Designing a nanobody against the sulfur carrier protein ThiS

The target is the sulfur carrier protein ThiS from Chlorobiaceae: MSTIHITLNGQKRELPSGSSVADLLKLESADSLKVAVVVNEQIVRPDDRASHLLQKSDQVEILVFAGGG

The starting nanobody, numbered sequentially rather than by an antibody scheme: QLQLVESGGGLVQAGGSLRLSCTASGSTDLMGWFRQGPGKEREFVAYINTNGGYIYYADSVKGRFTISRDNAKNTLYLQMNSLKSEDTAVYYCAAFIRRGDREYIVWGKGTRVTVSS

Folding the sequences together gives this model.
Amino acid sequence: MSTIHITLNGQKRELPSGSSVADLLKLESADSLKVAVVVNEQIVRPDDRASHLLQKSDQVEILVFAGGG
Amino acid sequence: QLQLVESGGGLVQAGGSLRLSCTASGSTDLMGWFRQGPGKEREFVAYINTNGGYIYYADSVKGRFTISRDNAKNTLYLQMNSLKSEDTAVYYCAAFIRRGDREYIVWGKGTRVTVSS
Repeated sequence: MSTIHITLNGQKRELPSGSSVADLLKLESADSLKVAVVVNEQIVRPDDRASHLLQKSDQVEILVFAGGG
Repeated sequence: QLQLVESGGGLVQAGGSLRLSCTASGSTDLMGWFRQGPGKEREFVAYINTNGGYIYYADSVKGRFTISRDNAKNTLYLQMNSLKSEDTAVYYCAAFIRRGDREYIVWGKGTRVTVSS
């Protein structure tokens, strides 16, 4: 299996199998933003993002604390 | 500690509208709505940051639901229009708290919405 599907902010998202939370942040251009990341209702702290592998059907929220207008 | 109290749930006919409220016992930053339908896992509905600069909706509610907040009243709103039977769920308010180097989620007790066909 070369890809997985997750839910990101309530929207279906396809990722390469083996993608980490850190990889997702780069793909979403959110790696330079001040964000909270929630996976299946559990917060993933910055230090854990590179080692946290996403799984099929994970529910992910990327929540931006600041910015925008 | 921070407490969240939802209100506004009830029984409504398909096509109808409801407005949910969530009052926080203190200032919050990121807030959102989640819901849990019968026999389902709790799912994301919408979130809003402090100044409203970032707002996101789940695909299933986009165009029908509007999230907003009144920071002076520490209150989060969800305006639900064009309701469908699949919107039947317990709706939970959530606050995403950062205190120093700790982050955590506070959940409300939920308010029930039933959409009859």

None of these binders has been made or tested; all structures and binding effects are predictions.

What happens when the binder gets valine in place of Leu30, isoleucine in place of Phe96 and leucine in place of Ile105? Leu30 rests on the target's Leu63, Val64 and Phe65, Phe96 on its Val38 and Leu63, and Ile105 on its Val38 and Ile43.

Result: The mutant is predicted to improve binding, and all three mutations are carried forward. Val30 keeps the target's Leu63 and Phe65, Ile96 spans its Ala36, Leu63 and Phe65, and Leu105 shifts to its Glu41. Compact, branched side chains may fit this hydrophobic patch better, though no single mutation can take the credit.

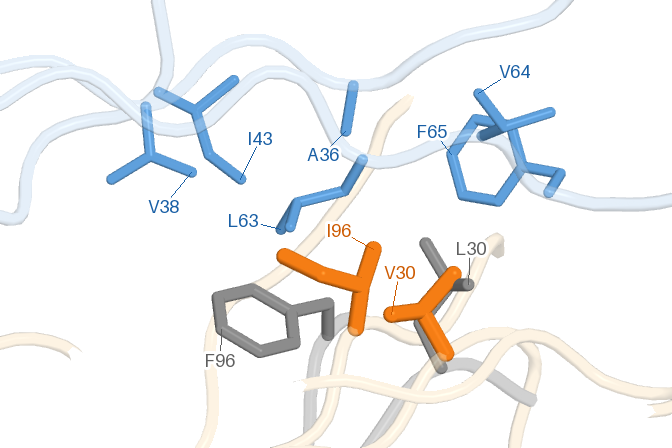
Isoleucine in place of Phe96 and valine in place of Leu30, with old side chains gray, new ones orange, and target residues including Ala36, Leu63 and Phe65 blue. Throughout, dashed lines are the polar contacts of just the one model drawn; the text counts only contacts that most of the models share.

What about glutamine in place of the binder's Asn49, which lies against target Phe65?

Result: This is predicted to impair binding severely. No reliable binding pose emerges. Glutamine offers the same amide one carbon farther out, so space here may be tight.

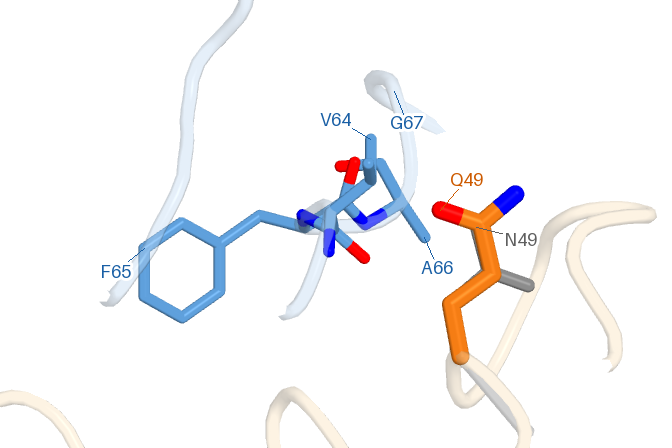
Glutamine in place of Asn49, near target Val64, Phe65 and Ala66.

How does the binder fare with leucine in place of Val30, leucine in place of Ile96 and isoleucine in place of Leu105? Val30 and Ile96 share target Leu63 and Phe65, Ile96 also reaches target Ala36, and Leu105 meets target Glu41.

Result: The combination is predicted to destabilize the complex relative to the best design so far. Leu30 keeps valine's partners and Ile105 returns to target Val38 and Ile43, but Leu96 misses target Leu63. Where a side chain branches may matter.

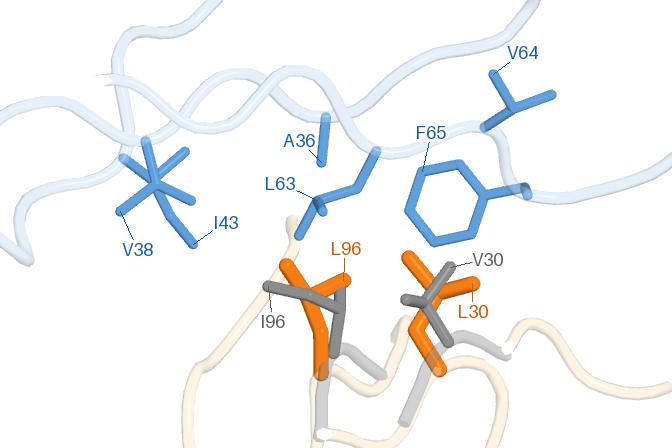
Leucine in place of both Ile96 and Val30, with target Ala36, Leu63 and Phe65.

What does tyrosine do in place of the binder's Arg98, which leans on target Phe65?

Result: It is predicted to be damaging. Tyr98 still touches Phe65, but binder Glu103 leaves that ring for target Ile43, and binder Asp101 loses its backbone hydrogen bond to target Arg45. The cost may come from rearranging the binder's loop.

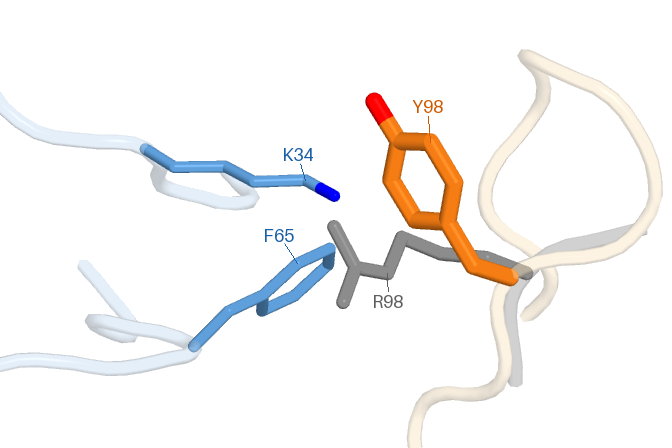
Tyrosine in place of Arg98, beside target Lys34 and Phe65.

What if the binder carries methionine in place of Asp29, leucine in place of Asn51 and phenylalanine in place of Leu105? Asp29 contacts the target's Phe65, Asn51 grazes its Gly67, and Leu105 sits against its Glu41.

Result: The mutant is predicted to destabilize the complex greatly. Met29 holds on to target Phe65, but Leu51 finds no lasting partner and Phe105 only brushes target Glu41 and Ile43. Binder Ile96 and Arg98 both lose Phe65, which may outweigh new hydrogen bonds to target Gln11.

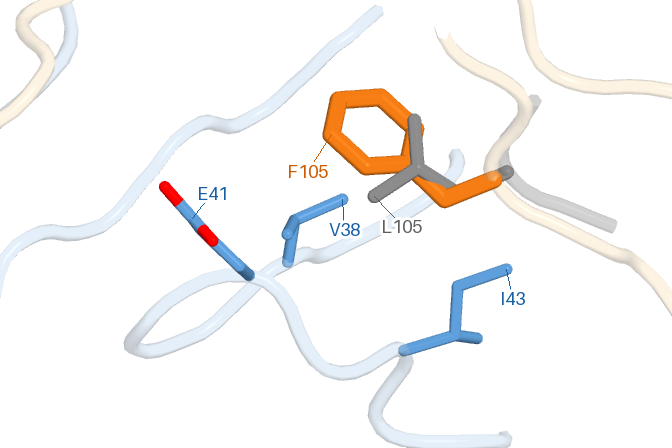
Phenylalanine in place of Leu105, with target Val38, Glu41 and Ile43.

How about glutamine in place of Tyr47, phenylalanine in place of Asn49 and lysine in place of Tyr104? Binder Tyr47 covers target Leu63 and hydrogen-bonds to the backbone of target Val64. Asn49 meets the target's Phe65, and Tyr104 skims its Ile43.

Result: Together these are predicted to be highly damaging. The complex cannot be modelled with confidence, so contacts cannot single out a cause.

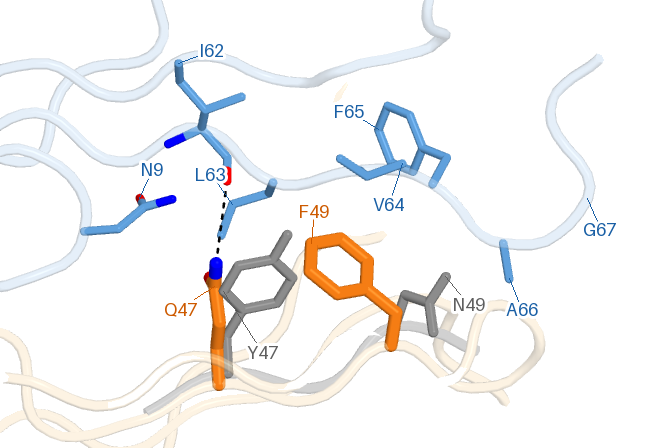
Phenylalanine in place of Asn49 and glutamine in place of Tyr47, near target Leu63, Val64 and Phe65.

What follows from leucine in place of Tyr47, glutamine in place of Gly53 and phenylalanine in place of Arg98? Binder Tyr47 engages the target's Leu63 and Val64, Gly53 lightly touches its Gly67 and Gly69, and Arg98 lies on its Phe65.

Result: The set is predicted to impair binding sharply, leaving the binder's placement uncertain. Leucine cannot make tyrosine's side-chain hydrogen bond, which is one possible contributor.

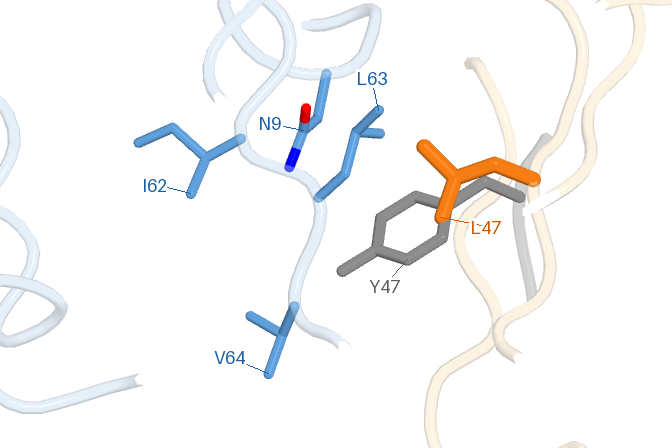
Leucine in place of Tyr47, with target Asn9, Leu63 and Val64.

What comes of valine in place of Asn49, glutamine in place of Tyr54 and tryptophan in place of Arg98? Binder Asn49 and Arg98 touch the target's Phe65, while Tyr54 lies across its Val64, Gly67 and Gly68.

Result: This mutant is predicted to be very damaging and yields no dependable pose. Losing Tyr54's ring or crowding target Phe65 could be responsible.

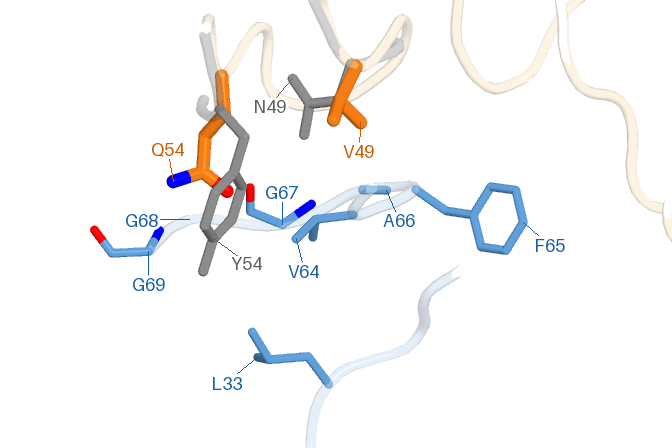
Glutamine in place of Tyr54 and valine in place of Asn49, overlaid on the earlier design's pose near target Val64, Phe65 and Gly67.

What about asparagine in place of Tyr47, isoleucine in place of Thr50 and isoleucine in place of Arg98? Binder Tyr47 holds the target strand at Leu63 and Val64, and Arg98 contacts target Phe65, which Thr50 just reaches.

Result: The mutations are predicted to destabilize the complex markedly. Asn47 keeps target Leu63 and Ile98 keeps target Phe65, while Ile50 makes no consistent contact. The hydrogen bond to target Val64 is gone, a plausible cost, although Tyr47 is not changed alone.

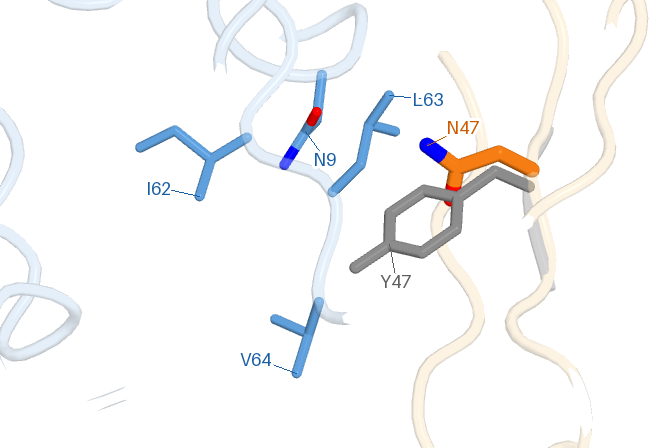
Asparagine in place of Tyr47, beside target Leu63 and Val64.

How does tryptophan fare in place of the binder's Ile96, which spans target Ala36, Leu63 and Phe65?

Result: It is predicted to impair binding. Like the original phenylalanine, Trp96 touches target Val38 and Leu63 but misses Ala36 and Phe65. This suggests that isoleucine's shape suits the patch better than a broad ring.

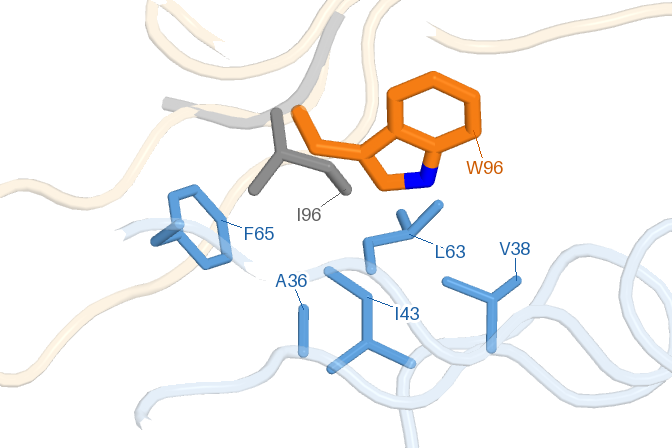
Tryptophan in place of Ile96, with target Ala36, Val38, Leu63 and Phe65.

And tryptophan in place of the binder's Leu105, which rests against target Glu41?

Result: The mutation is predicted to destabilize the complex. Trp105 trades the target's Glu41 for its Leu63. Other binder residues already cover Leu63, so the exchange may add little.

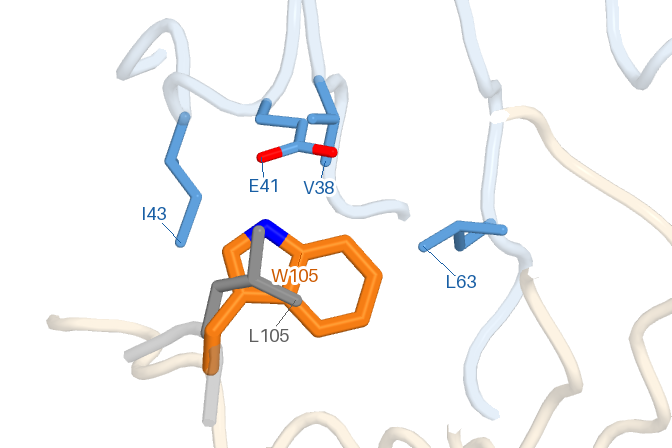
Tryptophan in place of Leu105, near target Glu41, Ile43 and Leu63.

What happens with aspartate in place of the binder's Tyr54, which covers target Val64, Gly67 and Gly68?

Result: This is predicted to be severely damaging, and no trustworthy pose remains. A short, charged side chain is probably a poor substitute for a ring lying over valine and glycines.

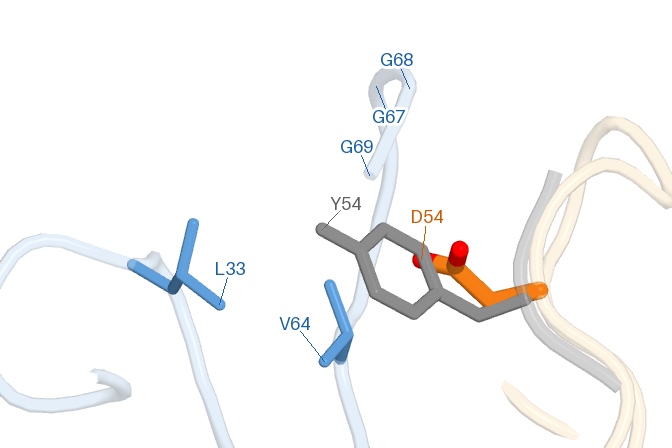
Aspartate in place of Tyr54, overlaid on the earlier design's pose with target Val64, Gly67 and Gly68.

What if the binder has tryptophan in place of Asp29, alanine in place of Thr50 and histidine in place of Tyr56? Asp29 lies against target Phe65, Thr50 grazes it, and Tyr56 rests on target Asn9.

Result: The trio is predicted to impair binding greatly. Trp29 still meets target Phe65, Ala50 has no stable contact, and His56 hardly reaches target Asn9. Binder Ile96 loses Phe65 and binder Phe44 loses target Gly10, suggesting a wider loosening.

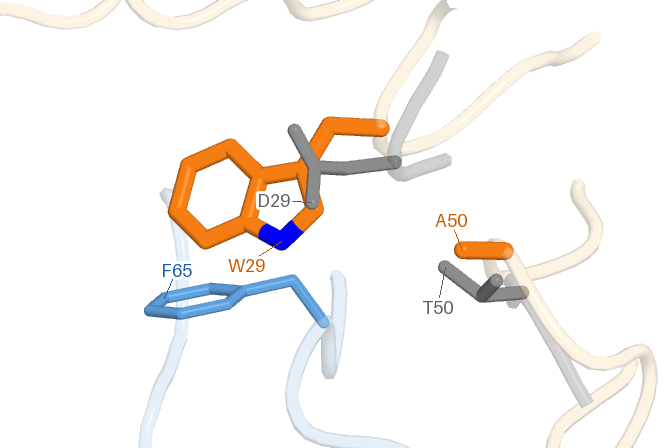
Tryptophan in place of Asp29 and alanine in place of Thr50, around target Phe65.

What does serine do in place of the binder's Tyr56, which sits against target Asn9?

Result: It is predicted to be advantageous, and this mutant becomes the best design so far. Ser56 keeps the contact with Asn9 and adds a hydrogen bond to it. A hydroxyl on a short side chain seems better placed for this polar loop residue.

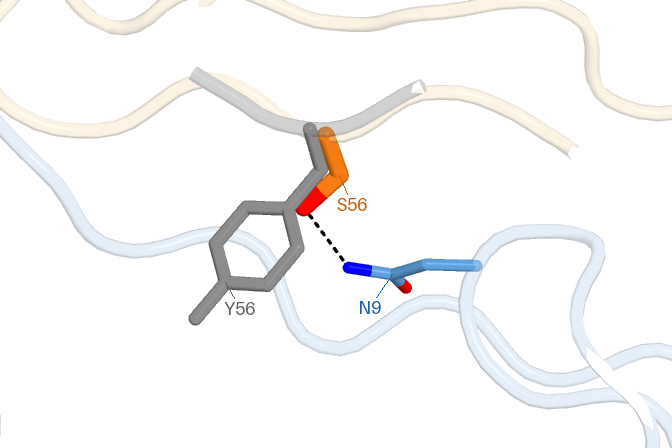
Serine in place of Tyr56, beside target Asn9.

How about glycine in place of Ser56, phenylalanine in place of Tyr104 and tyrosine in place of Leu105? Binder Ser56 hydrogen-bonds to the target's Asn9, Tyr104 brushes its Ile43, and Leu105 now contacts both its Glu41 and Ile43.

Result: The mutant is predicted to destabilize the complex heavily, with no clear binding pose. Glycine removes the hydroxyl and tyrosine adds bulk at position 105; either may contribute.

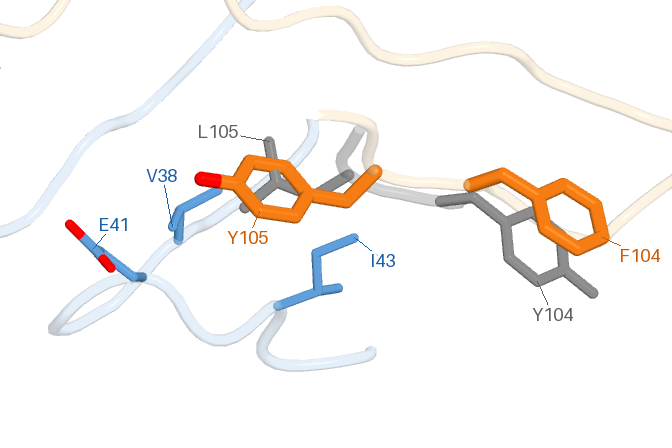
Tyrosine in place of Leu105 and phenylalanine in place of Tyr104, overlaid on the earlier design's pose with target Val38, Glu41 and Ile43.

What comes of tryptophan in place of Val30, leucine in place of Tyr54 and lysine in place of Arg98? Binder Val30 touches the target's Leu63 and Phe65, Tyr54 its Val64, and Arg98 its Phe65.

Result: These are predicted to impair binding drastically. The binder cannot be placed reliably, so crowding at position 30 and the lost ring at 54 are only possible explanations.

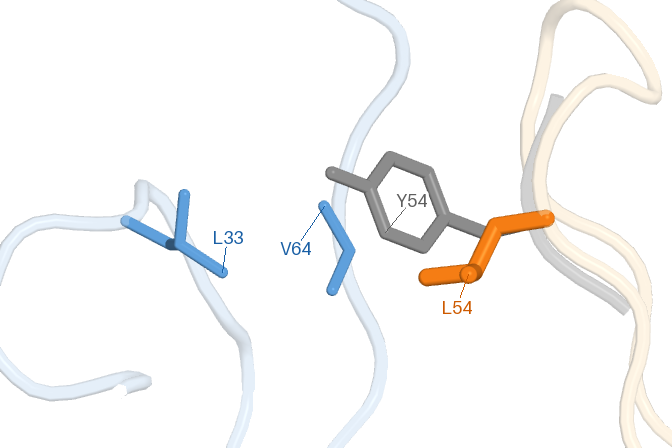
Leucine in place of Tyr54, overlaid on the earlier design's pose near target Leu33 and Val64.

What about glycine in place of the binder's Asp29, which lies against target Phe65?

Result: It is predicted to be highly damaging, and no convincing pose appears. Glycine removes the side chain and may also make this binder loop too flexible.

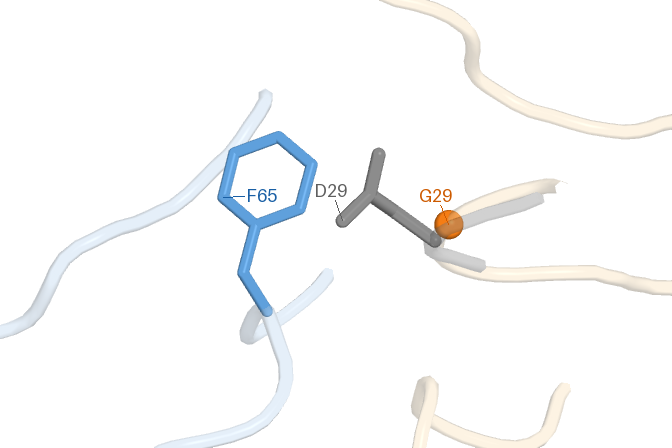
Glycine in place of Asp29, overlaid on the earlier design's pose beside target Phe65.

The best design overall carries Val30, Ser56, Ile96 and Leu105. Its interface is modelled with confidence, and together these mutations are predicted to improve binding greatly over the start.

Its sequence is: QLQLVESGGGLVQAGGSLRLSCTASGSTDVMGWFRQGPGKEREFVAYINTNGGYISYADSVKGRFTISRDNAKNTLYLQMNSLKSEDTAVYYCAAIIRRGDREYLVWGKGTRVTVSS

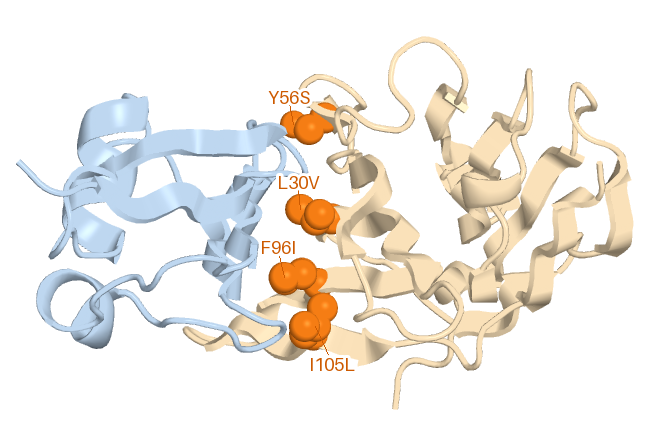
The whole final complex, with the target pale blue, the binder pale orange and side chains that differ from the start as orange spheres.

Against ThiS, the predictions favor compact hydrophobic side chains around the target's Leu63 and Phe65, supplied by binder Val30 and Ile96, with Leu105 beside the target's Glu41 and Ile43. At binder position 56 they favor a small hydrogen-bonding partner for target Asn9.

They also favor keeping binder Asp29, Asn49 and Arg98 around target Phe65, the ring of Tyr54 over target Val64, and probably Tyr47 with its hydrogen bond to that valine's backbone. Polar contacts from unmutated positions round out the modelled interface, including salt bridges from binder Arg42 to target Glu41 and from binder Glu103 to target Arg45, and a backbone hydrogen bond between binder Asp59 and target Gly10.

On the binder, the predictions argue against large aromatic rings at 96, 98 and 105, a longer amide at 49, aspartate at 54 and glycine at 29.